Interviewer: The target is a G-D-S-L family lipolytic protein from Syntrophomonadaceae: MKRIVCLGDSLTYGFPYGPRTSWTTYLAEITGYEVINEGINGNTTGDMLRRFERSVLAHRPTHVVIMGGTNDVVWRESHDRIVDNLKRMVELAEANGIKPVLGLPIPIDDEEMERRLVRLREWIKAHAQAKNLPIIDFYSAFIDGNGNVIDSYFLDGAHPSRQGYEAMGRAIDPRVFDQGV

The starting minibinder is: LSEIEKEALEKLEKYFGYSEEEVKENDGWTEEEVKAEIEHADRIIIMQKSDLKYVKKLLKQGPDEQLEVLKELTKILIKRTKKIKKLLEAKL

Backbone model:
Amino acid sequence: MKRIVCLGDSLTYGFPYGPRTSWTTYLAEITGYEVINEGINGNTTGDMLRRFERSVLAHRPTHVVIMGGTNDVVWRESHDRIVDNLKRMVELAEANGIKPVLGLPIPIDDEEMERRLVRLREWIKAHAQAKNLPIIDFYSAFIDGNGNVIDSYFLDGAHPSRQGYEAMGRAIDPRVFDQGV
Amino acid sequence: LSEIEKEALEKLEKYFGYSEEEVKENDGWTEEEVKAEIEHADRIIIMQKSDLKYVKKLLKQGPDEQLEVLKELTKILIKRTKKIKKLLEAKL
């Protein structure tokens, strides 16, 4: 039986609605797996790292989906600090026999913050490729076929509508939770 | 305790890595560690207040059961985080 912990911030919690509306509920529905929502509003990658034991290891999951960094850019945390926190979380998961899956943060309606998130998404993709880790491209769920942000998927410039959370759930290829052959 | 209050305490224990009782009982932290925890609590309170303001704004646009639950949860989170902060300050 697969048990998936989803570690993150408001975008994992399902803010402003809650876990019932979050993409984590859609993941549970499409896979039949046990999915544990460990989203906490406002969390930075530093916050996620400091609670990794209580929020991830204590559940003894098979997989952890790690999506963070948006609040770090809100607090103007440096790119290097964000990536160090993400690396440490990946290392902790691996050291405990837990398969990490990295989520790409969704768009934000602020040019400077979005530039920092672009840099972060590129780093996440490169890091995942280098370590042969699966990713979930939540970002692309909010982009239409012409490359434009889908406005109806947002309540505001940072938080999904109910449709946005559903789109995040539909973006998950459940094969990312296969152990490989 | 109500179910929503229990949820708030569980989230804060995960967020901080300790409970209110553990703050009272723990005398092993350095002054620097306590100050860092106070700064952490302050950042959490800022975000919680922002969340509360935002949810109240959305509720002015129309009723929503999930938003009402989050409003009440956030009020409790603010109250209990301030209590943790006061317990931390008492260690200095």

Designer: All structures and outcomes here are computed predictions about the interface, not measurements.

Interviewer: Is p.Glu65Arg in the binder harmful or helpful to the complex?

Designer: Very harmful, by prediction. Neither side chain at this helix 4 position holds a steady contact with the target, so contacts don't explain it. Target Arg20 is nearby, and reversing the charge may turn a longer-range attraction into repulsion. Glu65 stays.

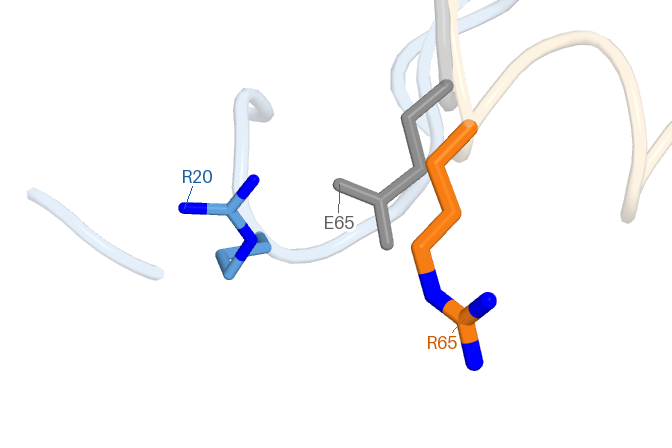
Binder p.Glu65Arg near target Arg20, with the old side chain gray, the new one orange and target residues blue. Here and below, any dashes link polar atoms that lie close in one sampled model; the discussion ignores those that don't recur across predictions.

Interviewer: Rate p.Ile46Val as positive, negative or null for affinity.

Designer: Null, most likely, in the model. Binder Ile46 in helix 3 rests against target Trp75, and valine, one carbon smaller, loses that contact. The touch seems to be worth little, and the baseline is unchanged.

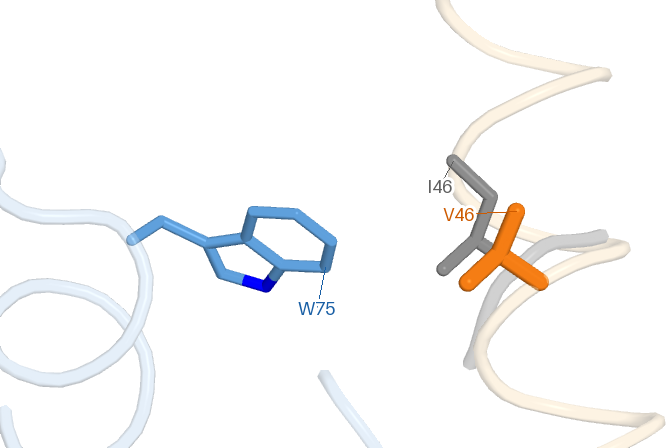
Binder p.Ile46Val with target Trp75.

Interviewer: What is the impact of p.Glu65Leu on binding strength?

Designer: Predicted strength decreases, so Glu65 remains. Leucine makes no lasting target contact either. Removing the negative charge hurts and reversing it hurts more, which suggests an electrostatic role for the glutamate.

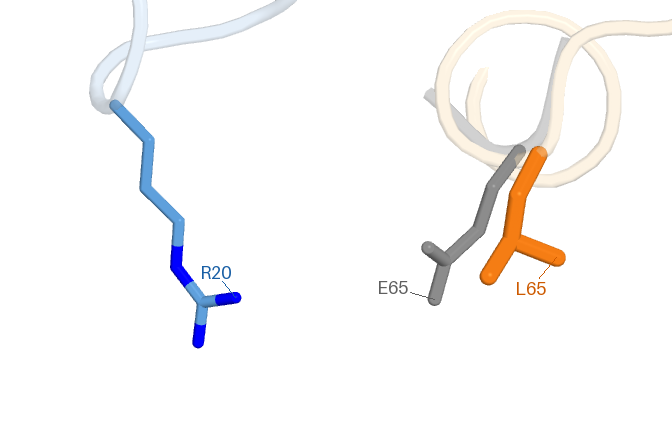
Binder p.Glu65Leu with target Arg20.

Interviewer: Relative to the baseline, would p.Asp51Val be expected to raise or lower binding?

Designer: Lower it, most likely, and by a lot. Both residues lie against target Phe15 from helix 3, but other contacts go: binder His40 loses its hydrogen bond to target Asp47, binder Met47 leaves target Trp75, and binder Gln66 releases the backbone of target Tyr17. Valine branches close to the backbone and may shift how the helix sits. Asp51 is kept.

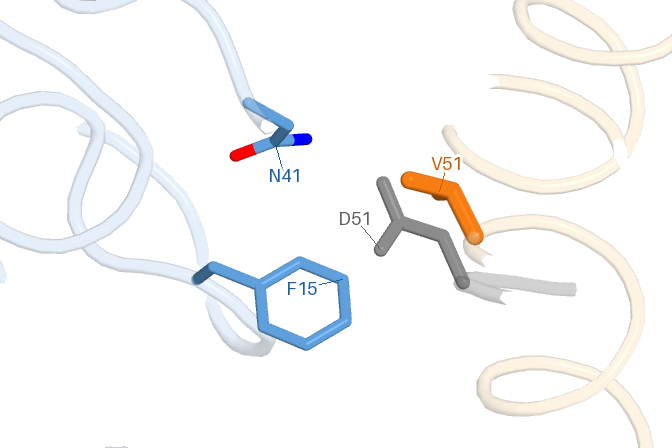
Binder p.Asp51Val with target Phe15 and Asn41.

Interviewer: Categorise p.Phe16Arg: affinity-enhancing, affinity-reducing or affinity-neutral.

Designer: Affinity-reducing, as modelled, so it is dropped. This helix 1 position keeps its backbone hydrogen bond to target Arg50. However, binder His40 stops leaning on that arginine, and binder Gln66 loses hold of target Tyr17. Another positive charge may be unwelcome near target Arg50 and Arg54.

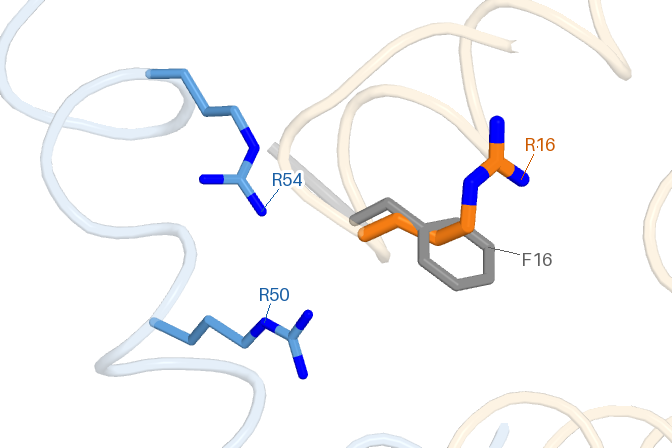
Binder p.Phe16Arg with target Arg50 and Arg54.

Interviewer: Does p.Asp64Asn harm or help the complex?

Designer: It is predicted to harm it greatly. Asp64, in a binder loop, forms a salt bridge with target Arg162, which the similarly shaped but neutral asparagine cannot make. Neighbouring binder Gln66 also detaches from target Tyr17 and Thr21. A new hydrogen bond from binder Asp51 to target Asn41 does not compensate, and Asp64 stays.

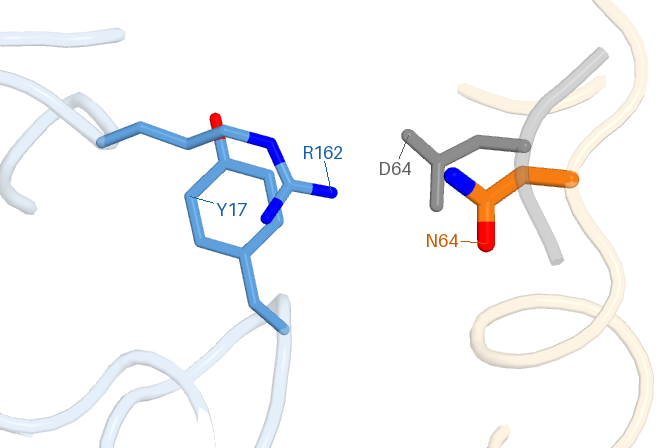
Binder p.Asp64Asn with target Tyr17 and Arg162.

Interviewer: Is p.Asp64Met positive, negative or null for affinity?

Designer: Strongly negative, most likely, and it is set aside. The prediction cannot place this variant reliably, so its contacts are unknown. Methionine also lacks the charge to pair with target Arg162, so both replacements point to that salt bridge mattering.

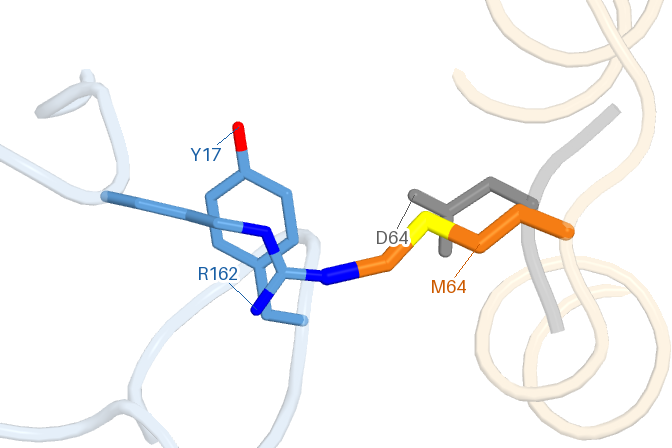
Binder p.Asp64Met with target Tyr17 and Arg162.

Interviewer: Identify the impact of p.Tyr54Leu on binding strength.

Designer: Computed binding strength increases. Binder Tyr54 in helix 3 sits against target Phe15 and Asp156 and hydrogen-bonds to the latter. Leucine keeps the packing without that bond, while hydrogen bonds appear from binder Asp51 to target Asn41 and from the backbone of binder Tyr15 to target Arg54. The smaller side chain may let the binder settle better. This variant becomes the baseline.

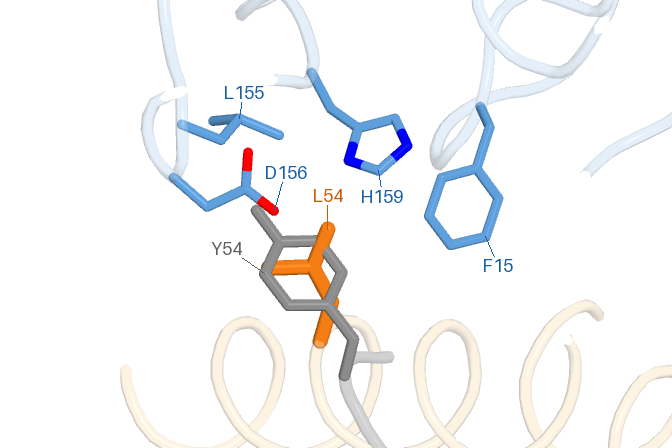
Binder p.Tyr54Leu with target Phe15, Leu155, Asp156 and His159.

Interviewer: Against that baseline, should p.Met47Gln raise or lower binding?

Designer: Raise it substantially, the prediction says. Binder Met47 in helix 3 touches target Gly42 and Trp75. Glutamine stays against Gly42 but gives up the tryptophan, and binder Asp51 now nestles against target Asn41. An amide may suit this polar target loop better than a greasy side chain, though the contacts hardly explain so large a gain. Gln47 is carried forward with Leu54.

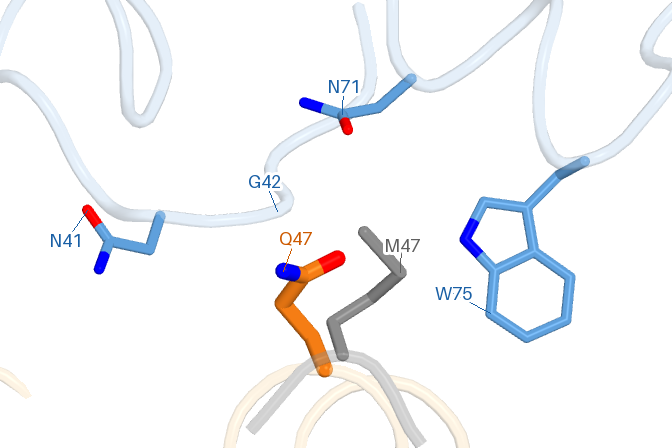
Binder p.Met47Gln with target Asn41, Gly42, Asn71 and Trp75.

Interviewer: Is p.Glu37Met affinity-enhancing, affinity-reducing or affinity-neutral?

Designer: Sharply affinity-reducing, by prediction. Binder Glu37 in helix 3 makes a salt bridge with target Arg50, whereas methionine finds no stable partner. That arginine also loses its hydrogen bond with the backbone of binder Phe16 and its packing with binder His40, so the glutamate may hold it in position. Gains elsewhere, such as binder Leu58 meeting target Leu155, fall short. Glu37 stays.

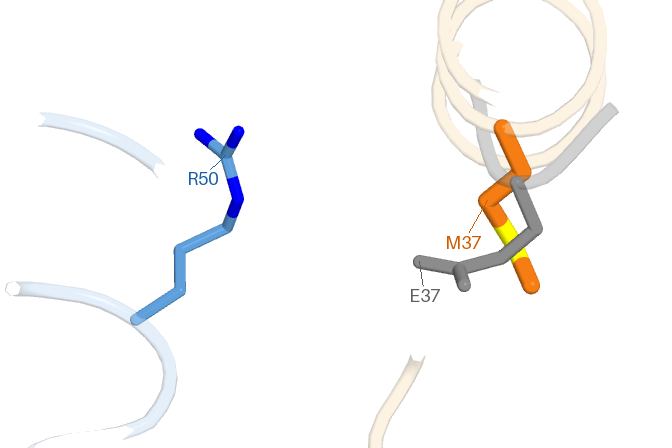
Binder p.Glu37Met with target Arg50.

Interviewer: Is p.Arg43Leu harmful or helpful to the complex?

Designer: Neither; it is modelled as roughly neutral. Leucine gives up the contact that binder Arg43, in helix 3, makes with target Trp75, while binder Leu70 gains one with target Pro16. Touching the tryptophan again looks optional. The baseline stands.

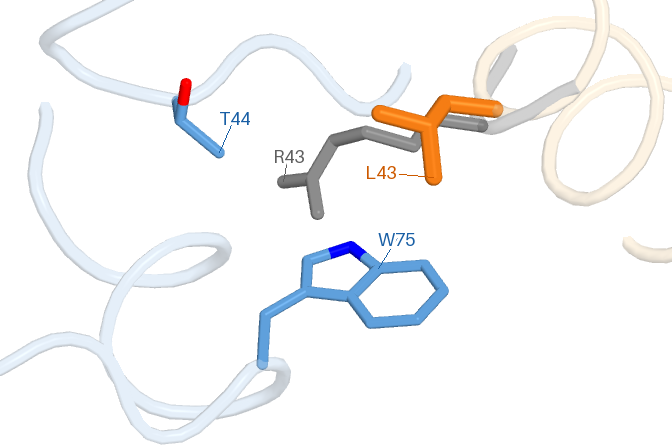
Binder p.Arg43Leu with target Thr44 and Trp75.

Interviewer: How does p.Leu73Ile rate for affinity: positive, negative or null?

Designer: Very negative in the prediction. Binder Leu73 in helix 4 only grazes target Tyr13, and isoleucine has no steady contact. Yet helix 1 changes its grip: binder Tyr15 leaves target Asn43 and Asp47, and binder Phe16 loses its backbone bond to target Arg50. New polar contacts, including binder Lys11 to target Tyr13, don't rescue it. The different branching may disturb packing between the binder's helices. Leu73 is retained.

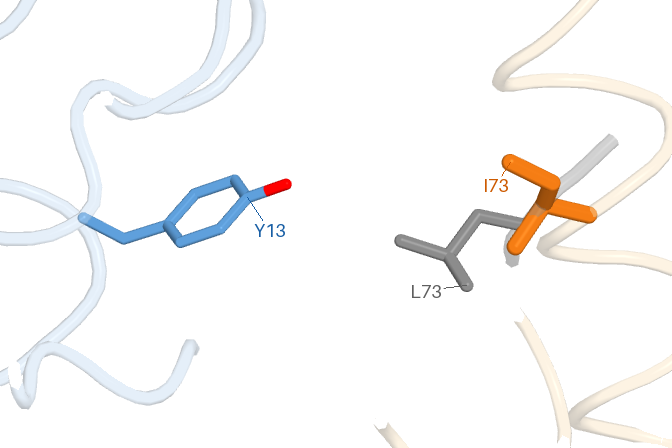
Binder p.Leu73Ile with target Tyr13.

Interviewer: What does p.Lys14Leu do to binding strength?

Designer: Predicted strength falls steeply. Binder Lys14 in helix 1 has a salt bridge to target Glu38 and a backbone hydrogen bond to target Arg54. Leucine trades these for packing against target Ile40 and Arg54, and other contacts slip, including binder Gln66 against target Tyr17. Nonpolar contact seems a poor substitute for the charge pair, so Lys14 stays.

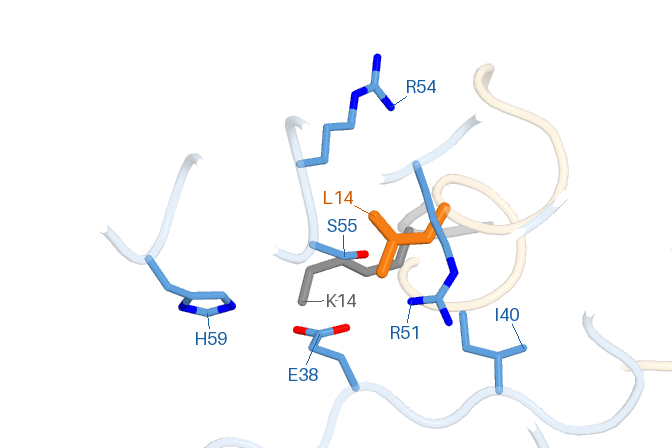
Binder p.Lys14Leu with target residues including Glu38, Ile40 and Arg54.

Interviewer: Would p.Leu70Gln be expected to raise or lower binding relative to the baseline?

Designer: Raise it, most likely. Binder Leu70 in helix 4 lies against target Tyr13 and Phe15. Glutamine instead fits against target Tyr13 and Tyr17 and hydrogen-bonds to Tyr13, although binder Gln66 loses its bond to the Tyr17 backbone. Tyrosines offer both a ring and polar groups, which may favor a side chain that can pack and bond. Gln70 joins the baseline.

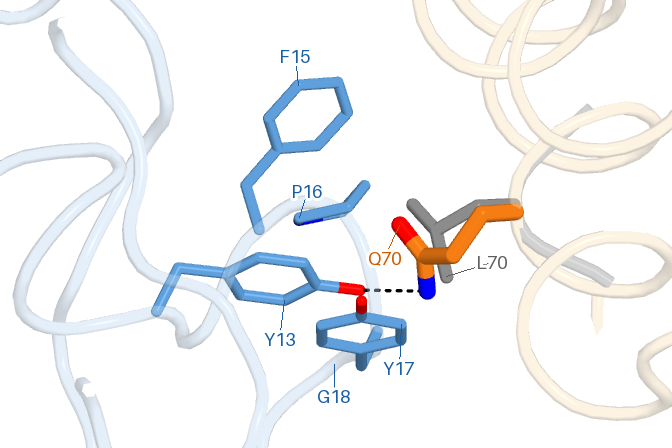
Binder p.Leu70Gln with target Tyr13, Phe15, Pro16, Tyr17 and Gly18.

Interviewer: Categorise p.Leu67Phe as enhancing, reducing or neutral for affinity.

Designer: Affinity-neutral, as computed. Both side chains cover target Pro16 and Tyr17 from helix 4, and binder Glu7 gains a hydrogen bond to target Tyr13. Leucine apparently supplies enough hydrophobic surface already, and it stays.

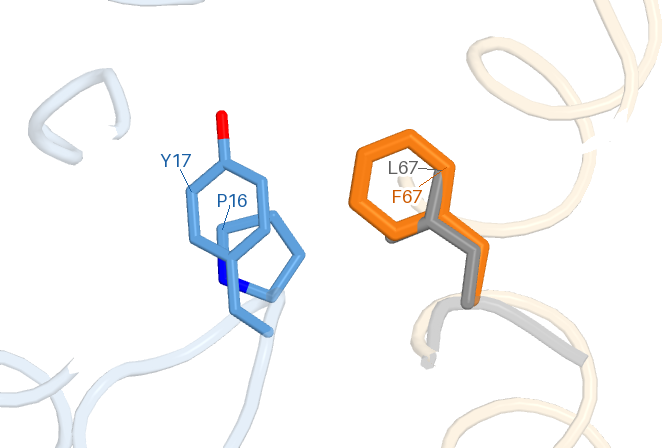
Binder p.Leu67Phe with target Pro16 and Tyr17.

Interviewer: Is p.Arg43Pro harmful or helpful?

Designer: Neither; predicted binding is about the same. Proline keeps the contact with target Trp75, and binder Glu7 again bonds to target Tyr13. Proline usually strains a helix, so the tolerance deserves caution, but neither replacement suggests that the arginine's charge is needed. The baseline keeps Arg43.

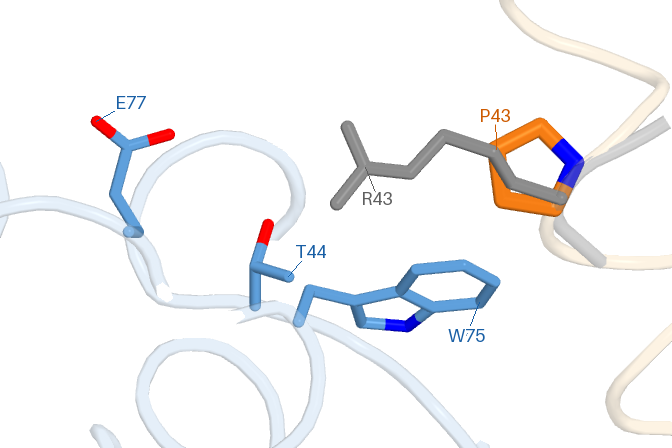
Binder p.Arg43Pro with target Thr44, Trp75 and Glu77.

Interviewer: Rate p.Gln66Leu as positive, negative or null for affinity.

Designer: Most likely null, by prediction. Binder Gln66 in helix 4 rests on target Tyr17 and hydrogen-bonds to target Thr21 and Arg162. Leucine preserves only the packing. Those bonds may bring little net benefit because water can satisfy the same groups. The mutation is not adopted.

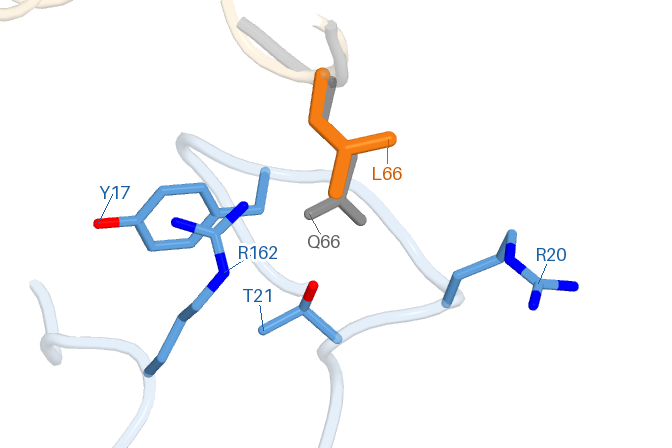
Binder p.Gln66Leu with target Tyr17, Arg20, Thr21 and Arg162.

Interviewer: Identify the impact of p.Phe16Leu on binding strength.

Designer: Modelled strength is essentially unaffected, and Phe16 stays. The backbone hydrogen bond to target Arg50 survives, needing no aromatic ring. Binder His40 swaps packing against that arginine for a hydrogen bond to target Asp47, and binder Leu54 reaches target His159. Tolerance of leucine fits the idea that arginine's charge is the trouble at this position.

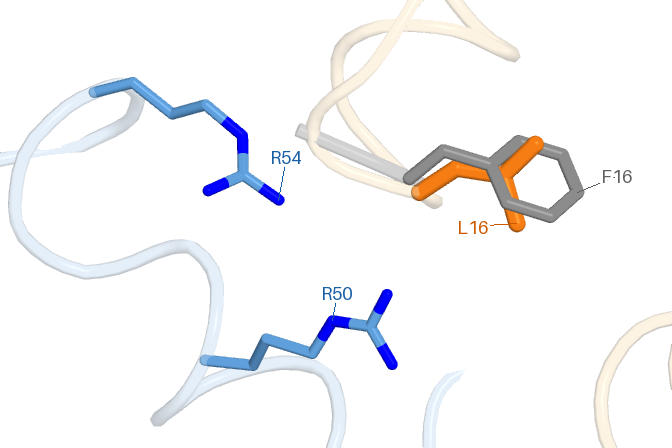
Binder p.Phe16Leu with target Arg50 and Arg54.

Interviewer: Which design comes out best overall?

Designer: The one combining p.Tyr54Leu, p.Met47Gln and p.Leu70Gln. Its interface is confidently modelled, and its predicted binding is far better than the start's: LSEIEKEALEKLEKYFGYSEEEVKENDGWTEEEVKAEIEHADRIIIQQKSDLKLVKKLLKQGPDEQLEVQKELTKILIKRTKKIKKLLEAKL

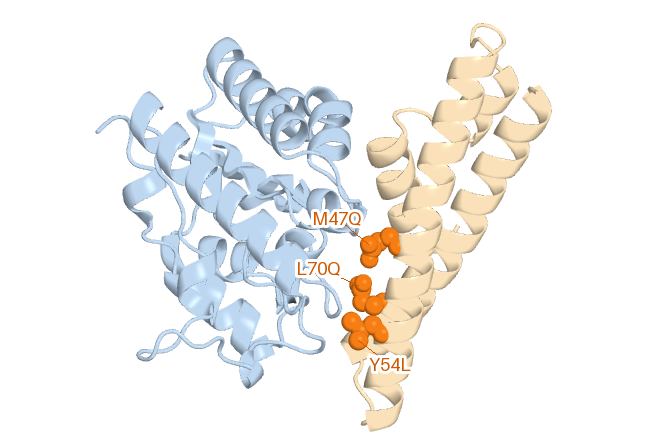
The final complex, with the target pale blue, the binder pale orange and the side chains changed by p.Met47Gln, p.Tyr54Leu and p.Leu70Gln as orange spheres.

Interviewer: What does this target want from a binder?

Designer: The predictions favor keeping the charge pairs: binder Lys14 with target Glu38, binder Glu37 with target Arg50, and binder Asp64 with target Arg162. They also favor an acid at binder position 65. Glutamine is preferred at binder position 47, against target Asn41 and Gly42, and at 70, against target Tyr13 and Tyr17. Around target Phe15, they favor leucine over tyrosine at binder position 54, and aspartate at 51, where it can bond to target Asn41.

There is more freedom at binder positions 43 and 46, beside target Trp75, while 66 accepts leucine and both 16 and 67 accept leucine or phenylalanine. The predictions argue against neutralising the salt bridges, placing arginine at binder position 16 or 65 near the target's own arginines, and introducing valine at 51 or isoleucine at 73, where a small change can unsettle distant contacts.